Designing a nanobody against a copper amine oxidase N-terminal domain-containing protein

The target is a copper amine oxidase N-terminal domain-containing protein from Clostridia.

Target sequence, possibly a single domain: MTVKVNGKEISFPDQQPYLNKDGRTMVPVRFISESLGAKVSWDEKTKTVTITGKDRAGESRTVKLKIGENKAVINGKAVTFDTRAEFKNGRTMVPLRFVSEVLGAKVTWDQNTKTVDINE

Starting nanobody, numbered sequentially rather than by an antibody scheme: QVQLVESGGGVVQAGGSLRLSCAASGSNFSVIALAWYRQAPGNVRRLVAAIGSSSGATNYEDSVRGRFTISRDNAENTVSLQMNSLKPEDTAIYYCNVEYYDYSRGKFTNSWGQGTQVTVSS

Predicted starting complex, target first:
Amino acid sequence: MTVKVNGKEISFPDQQPYLNKDGRTMVPVRFISESLGAKVSWDEKTKTVTITGKDRAGESRTVKLKIGENKAVINGKAVTFDTRAEFKNGRTMVPLRFVSEVLGAKVTWDQNTKTVDINE
Amino acid sequence: QVQLVESGGGVVQAGGSLRLSCAASGSNFSVIALAWYRQAPGNVRRLVAAIGSSSGATNYEDSVRGRFTISRDNAENTVSLQMNSLKPEDTAIYYCNVEYYDYSRGKFTNSWGQGTQVTVSS
């Protein structure tokens, strides 16, 4: 599986996308979010990732997710997933559905190249 | 929406085998991963096995590793679970799940089957 953001392939030097123990495809959230121009911060004590940016309409977007939880909070509203955010090889990993529903970007799949294309 | 139909459940003696099958149908989608879950009475639904469409990578619950084999038929959008050396603790409703990209909606999502009962008698 290859991931492109705004036409540029994203390198995942530490952890590649993988199939987790809940049978879901997991991707590194920081590299994708930063390639979309968002700021990403980490709170080690609460195990919480905060992603601050804008959606496709230009509206402010603040996303919070905690390692081991099956939900994200977007501008104060909870969105649940069918797996949990994971920490693997130093990276926060989230399901593909997170990219589609949470990051405010257009997502397409190319079956021939096995590529996820993410565009703002 | 993608719809899933499970088959192959039933009653079998301990030590026996069953093969579950699940077919995904719908329009304008691509399969990302397929999985079997199970739910025993009074318990939460838990993953049994999963297979990725891109790499063919598999993941198994520890208690079934070496006894169960997940496989996919790419031409038929079908996933199977070969269950060998069955034990009474394998008794559950088994559910198929598909992770897919919906080209009509432009998003990744998933769908569940209705479930098929597997009963292993001692």

All structures and binding outcomes here are computed predictions, not measurements.

1. The first variant is Tyr101Lys + Gly106Asn, in CDR3 of the starting nanobody, our initial template. Tyr101 lies against target Val107, Thr108 and Trp109 and hydrogen-bonds to the Val107 backbone, while Gly106 grazes that valine. Owing to this pair, the predicted complex weakens greatly. No reliable pose emerges, perhaps because a flexible, charged lysine cannot cover that strand as a ring does.

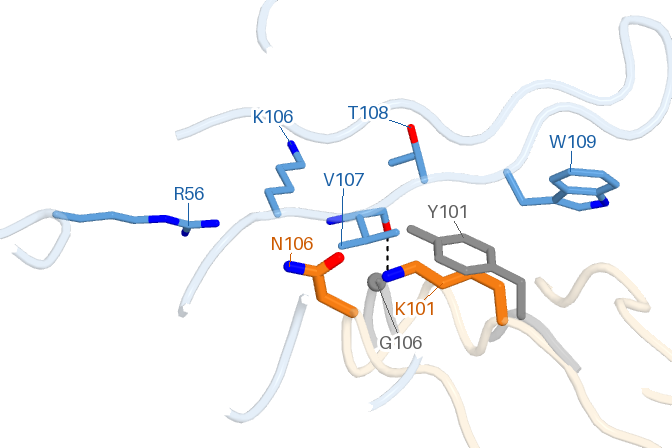
Tyr101Lys + Gly106Asn near target Val107, Thr108 and Trp109, with old side chains gray, new ones orange and target residues blue. Throughout, dashed lines are the polar contacts of just the one model drawn; some don't hold up in repeat predictions, and the text doesn't count them.

2. Ala57Tyr + Tyr101Val replaces the same ring, along with a CDR2 alanine that brushes target Leu19. The model suggests that this leaves affinity far lower than the template's. The nanobody cannot be placed with confidence; valine may be too short to span the strand, or the new tyrosine too bulky.

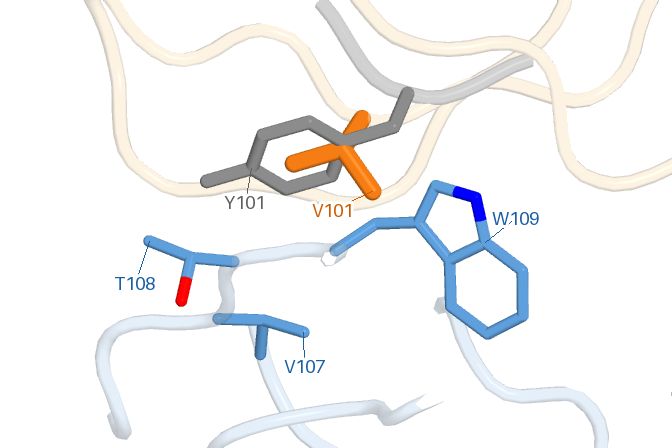
Tyr101Val beside target Val107, Thr108 and Trp109.

3. Asn97Asp + Glu99Ser alters two polar CDR3 residues. Asn97 hydrogen-bonds to target Arg24, while Glu99 rests on that arginine and bonds to the backbone and side chain of target Thr25. If we introduce both, we see much looser predicted binding, with no dependable pose. Aspartate might seem to suit arginine, but moving the charge probably cannot make up for glutamate's lost reach.

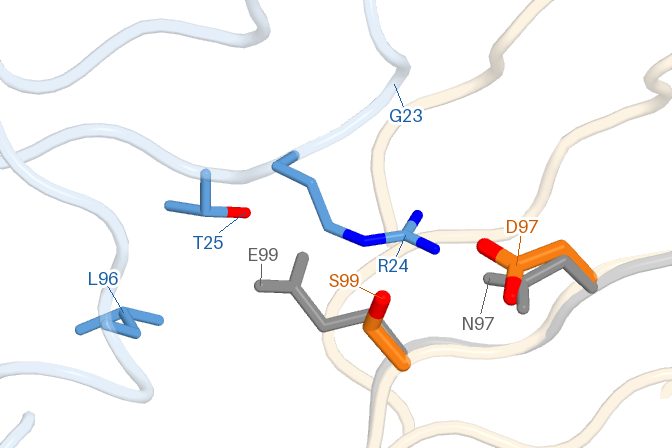
Asn97Asp + Glu99Ser with target Gly23, Arg24 and Thr25.

4. Tyr101Phe + Gly106Asp returns to the tyrosine on target Val107 to Trp109 and the glycine near that valine. The way I see it, the pair is a gain for predicted binding, and it becomes the template. Phe101 keeps the packing without the hydrogen bond, and Asp106 lightly touches target Ser100, Val107 and Thr108. The hydroxyl looks dispensable, though either substitution could supply the gain.

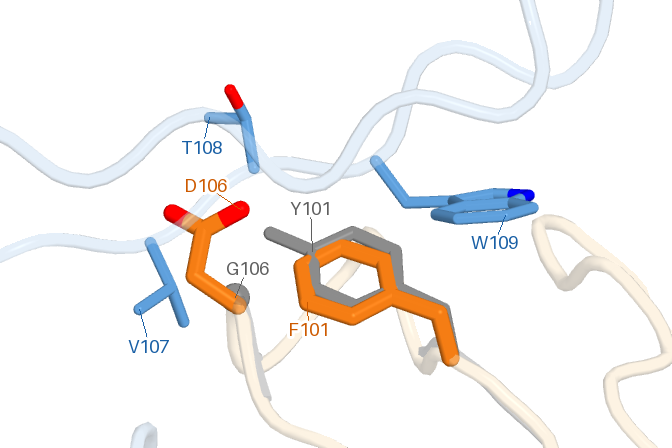
Tyr101Phe + Gly106Asp with target Val107, Thr108 and Trp109.

5. Next is Ile32Leu + Asn59Asp + Tyr103Val + Asn110Asp. In the template, Ile32 of CDR1 and Tyr103 of CDR3 both lean on target Trp109. Asn59 hydrogen-bonds to the target's Asn20 backbone, and Asn110 to its Arg24 and Asp82. Owing to these substitutions, the modelled complex weakens sharply and has no settled geometry. Plausible causes include losing the tyrosine ring and putting a carboxylate beside target Asp82.

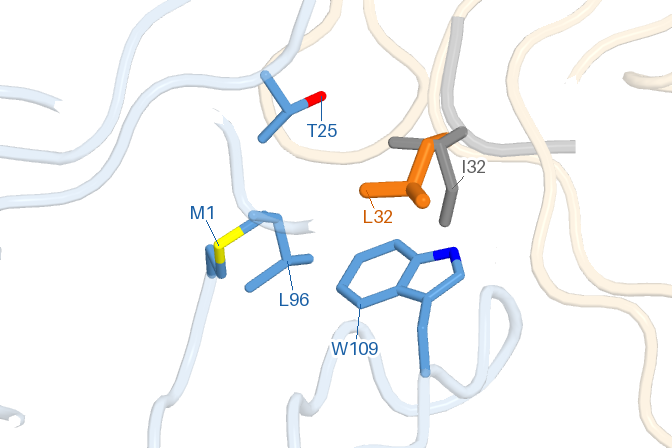
Ile32Leu among target Thr25, Leu96 and Trp109.

6. In Ile32Glu + Ala33Asp + Ser54Ala + Asn110Asp, the partners of target Trp109 and Asp82 change again. So do Ala33, which skims target Leu19, Gly23 and Thr25, and Ser54, which bonds to the target's Met1 backbone. The model suggests that affinity ends up far lower, and it gives no trustworthy pose. Three new acids are probably costly to desolvate, especially one replacing an isoleucine against tryptophan.

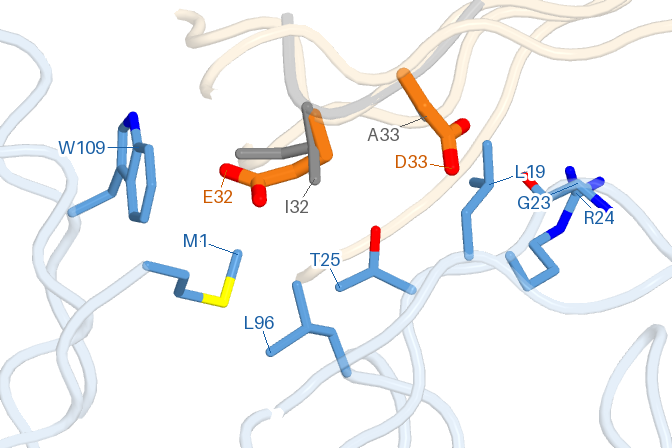
Ile32Glu + Ala33Asp with target Leu19, Thr25 and Trp109.

7. Phe101Tyr + Tyr103Ser + Asp106Gly + Asn110Asp restores two starting residues near target Val107. It also replaces Tyr103, which both packs against target Trp109 and bonds to its backbone, and the asparagine bridging target Arg24 and Asp82. If we introduce this set, we see far looser predicted binding and no clear pose. The restored residues were tolerated at the start, so I suspect Ser103, Asp110 or both.

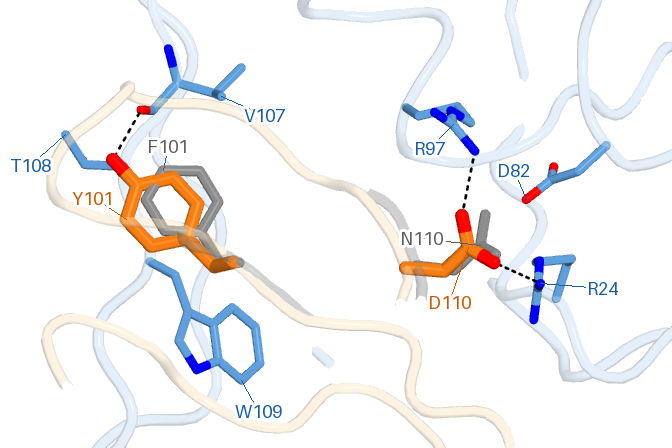
Phe101Tyr + Asn110Asp with target Arg24, Asp82 and Trp109.

8. Ser30Asn + Glu99Asp changes a CDR1 serine resting on target Gln111 and shortens the glutamate at target Arg24 and Thr25. As I read the prediction, this is a large loss for binding. The new contacts cannot be assigned. Since the charge is kept, reach to the Thr25 backbone may be what matters, although Asn30 could contribute.

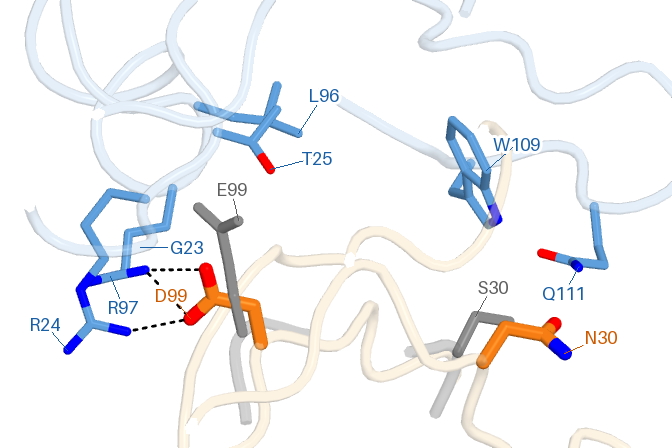
Ser30Asn + Glu99Asp with target Arg24, Thr25 and Gln111.

9. Tyr103Leu + Phe108Gln exchanges two CDR3 aromatics. Tyr103 sits on target Trp109, while Phe108 nestles among target Leu96, Trp109 and Val116, its backbone bonded to target Ser100. Owing to the pair, the predicted complex becomes much weaker, with no convincing arrangement. Glutamine is probably too polar for that hydrophobic patch, and leucine has no hydroxyl to offer.

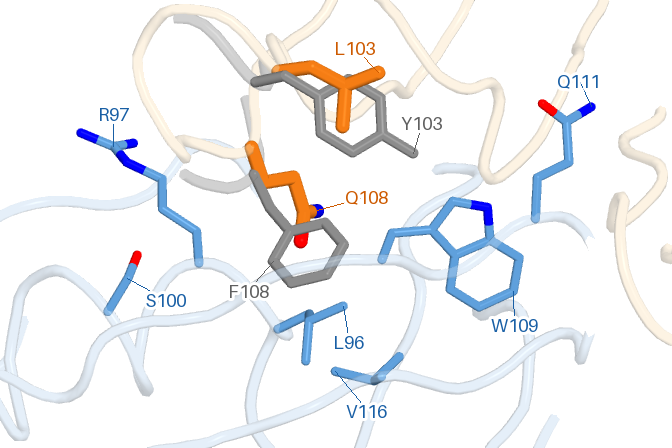
Tyr103Leu + Phe108Gln with target Leu96, Trp109 and Val116.

10. Ser30Phe + Phe101Met puts a ring where serine meets target Gln111 and replaces the one on target Val107 to Trp109. The model suggests that this leaves affinity much lower, and the placement is uncertain. Hydrophobicity without a flat face may not suffice at binder position 101, or Phe30 may crowd its neighbours.

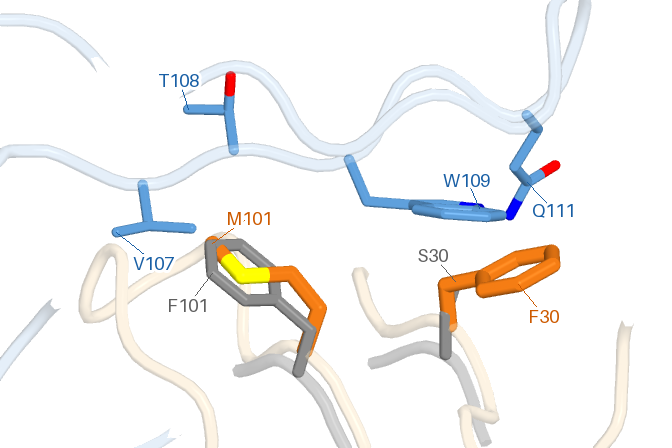
Ser30Phe + Phe101Met with target Val107, Trp109 and Gln111.

11. Ala33Gln + Ala57Arg + Phe101Ser + Asp106Leu enlarges two alanines that skim target Leu19, and replaces the ring and the lightly touching aspartate near target Val107 and Thr108. If we make these substitutions, we see far looser binding in the model and no reliable pose. Serine presumably leaves the strand uncovered, though any of the others could add to the loss.

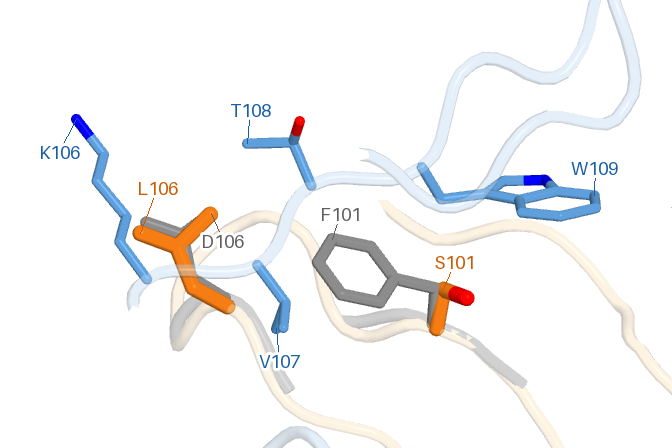
Phe101Ser + Asp106Leu along target Lys106 to Trp109.

12. Ala33Ser + Phe101His changes the alanine near target Leu19 and Thr25 and the ring on target Val107 to Trp109. To my eye, this is a loss for predicted binding. The nanobody shifts: Ser33 hydrogen-bonds to target Arg56, and His101 meets target Lys77. Binder Leu47, Ala50 and Glu99 lose their packing on target Asp22, Leu19 and Thr25, respectively. A smaller, more polar ring may hold the original site poorly.

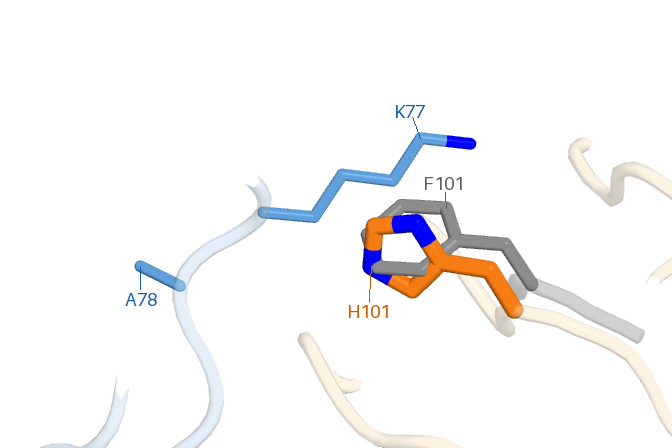
Phe101His with target Lys77 and Ala78.

13. Val31Ile + Gly52Asn + Ser54Asn + Lys107Leu spans all three loops. Ser54 bonds to the target's Met1 backbone. The others make glancing contacts: Val31 with target Gln111, Gly52 with target Leu19, and Lys107 with target Ser100, Glu101 and Val107. Owing to these substitutions, the predicted complex strengthens, and this variant becomes the template. Asn54 now hydrogen-bonds to target Gln111 and lies against target Lys114, while the other three still touch only lightly. Its longer amide side chain is an attractive explanation, but is not tested alone.

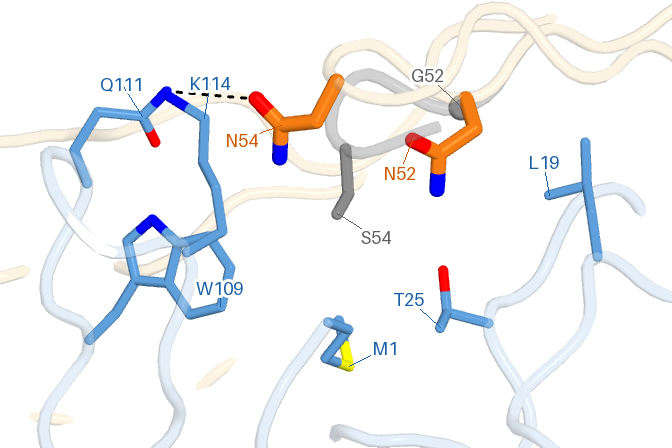
Gly52Asn + Ser54Asn with target Leu19, Gln111 and Lys114.

14. Ile32Val + Asn59Tyr + Tyr103Phe + Asp106Lys trims two partners of target Trp109, replaces the amide bonded to the target's Asn20 backbone, and reverses a charge near target Lys106. The model suggests that affinity falls far below the new template's, leaving no credible pose. Lost hydrogen bonds, thinner packing and repulsion between lysines are all possible causes.

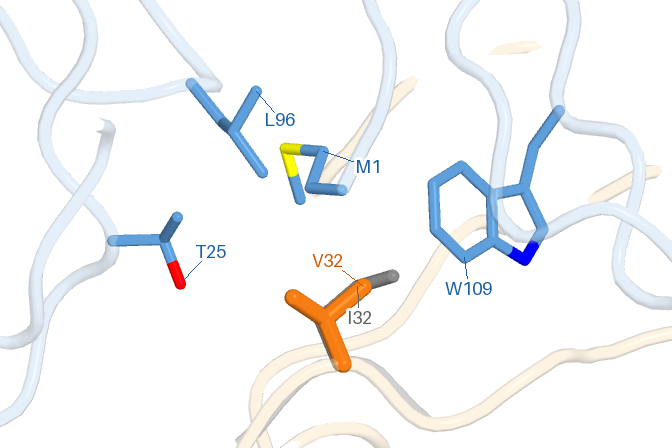
Ile32Val with target Thr25, Leu96 and Trp109.

15. Asn59Asp + Phe101Asn changes the CDR2 partner of the target's Asn20 backbone and the ring over target Val107 to Trp109. If we introduce the pair, we see much looser predicted binding, without a defined pose. Aspartate cannot donate a side-chain hydrogen bond as the amide can, and Asn101 probably offers too little nonpolar surface.

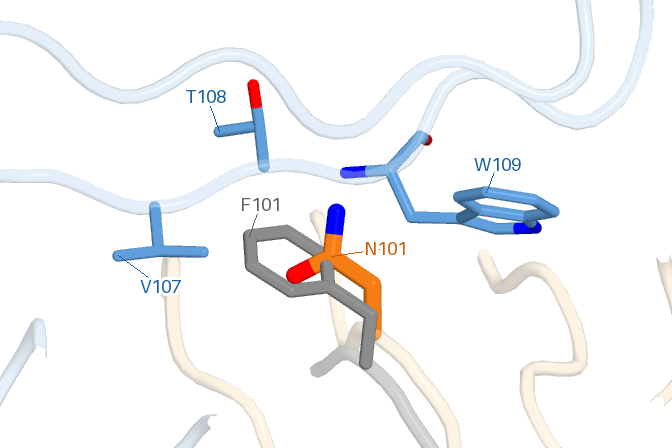
Phe101Asn beside target Val107, Thr108 and Trp109.

16. Ile32Arg + Ile51Gly + Tyr103Phe + Leu107Ile again alters two partners of target Trp109, together with Ile51 and Leu107, which graze target Leu19 and Ser100, respectively. The way I see it, this is a heavy loss for predicted binding, and no pose can be trusted. Arginine may fit badly against the tryptophan, glycine may loosen CDR2, and Phe103 lacks the hydroxyl that likely bonds to the target backbone.

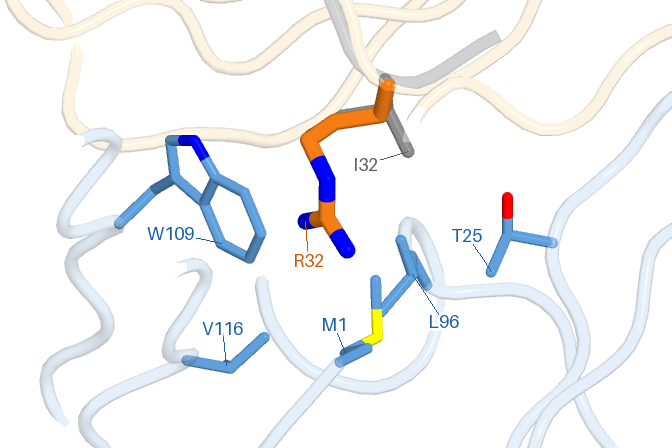
Ile32Arg with target Leu96, Trp109 and Val116.

17. Ala33Asn + Gly56Pro replaces the alanine skimming target Leu19, Gly23 and Thr25, and a CDR2 glycine with no persistent target contact. Owing to this pair, the modelled complex strengthens, and both are kept. Asn33 packs against target Leu19 and hydrogen-bonds to target Thr25. Binder Glu99 gives up its packing and side-chain bond with that threonine but keeps the backbone bond, and binder Leu47 loses its packing on target Gly23. Asparagine seems to fill the gap well, though Pro56, still without a steady contact, may help by stiffening its loop.

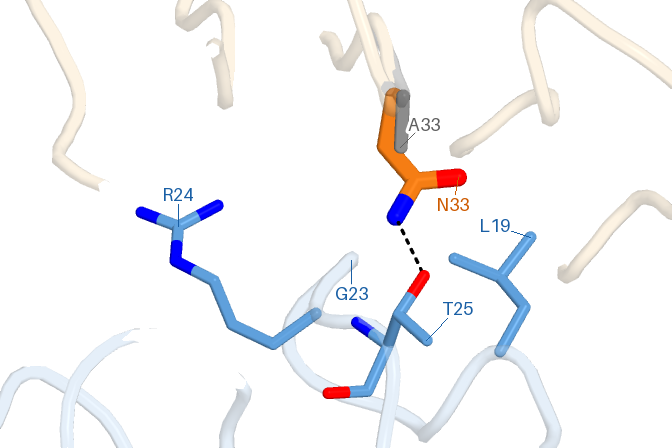
Ala33Asn with target Leu19, Gly23, Arg24 and Thr25.

The best design is variant 17, carrying Val31Ile + Ala33Asn + Gly52Asn + Ser54Asn + Gly56Pro + Tyr101Phe + Gly106Asp + Lys107Leu. It is predicted to bind far better than the start, with moderate confidence in the modelled interface.

Its sequence: QVQLVESGGGVVQAGGSLRLSCAASGSNFSIINLAWYRQAPGNVRRLVAAINSNSPATNYEDSVRGRFTISRDNAENTVSLQMNSLKPEDTAIYYCNVEYFDYSRDLFTNSWGQGTQVTVSS

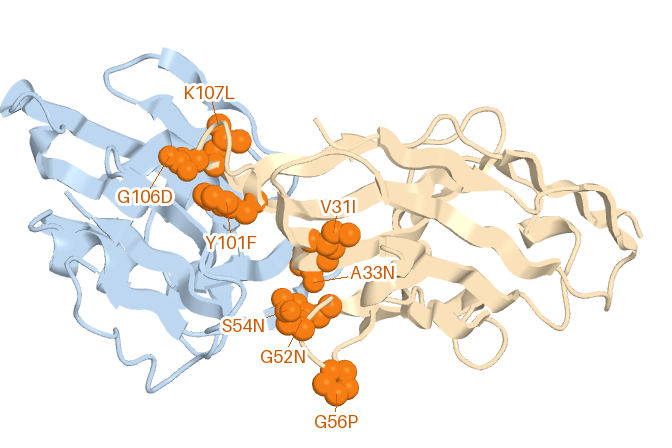
The whole final complex, with the target pale blue, the nanobody pale orange and side chains that differ from the start as orange spheres.

Substitutions always came in groups, so preferences at single positions are inferences. The predictions favor a hydrophobic cluster around target Trp109: isoleucine at binder position 32, phenylalanine (or tyrosine) at 101, tyrosine at 103, and phenylalanine at 108, which also reaches target Leu96 and Val116.

Beside that cluster, they favor polar side chains of suitable length. Binder Asn97, Glu99 and Asn110 gather around target Arg24, with the glutamate reaching the target's Thr25 backbone and Asn110 its Asp82. Binder Asn33, Asn54 and Asn59 hydrogen-bond to target Thr25, Gln111 and the Asn20 backbone, respectively. The nanobody's framework Tyr37 and Leu47 meet the target loop at Asp22, and its Ala50 meets target Leu19, though none of these was varied.

The predictions disfavor variants that remove the aromatic rings, shorten binder Glu99, put a charge at binder position 32, or turn binder Asn59 or Asn110 into aspartate. The favored variants keep the hydrophobic cluster and mostly rework lightly engaged positions around it, where the new hydrogen bonds come from neutral amides.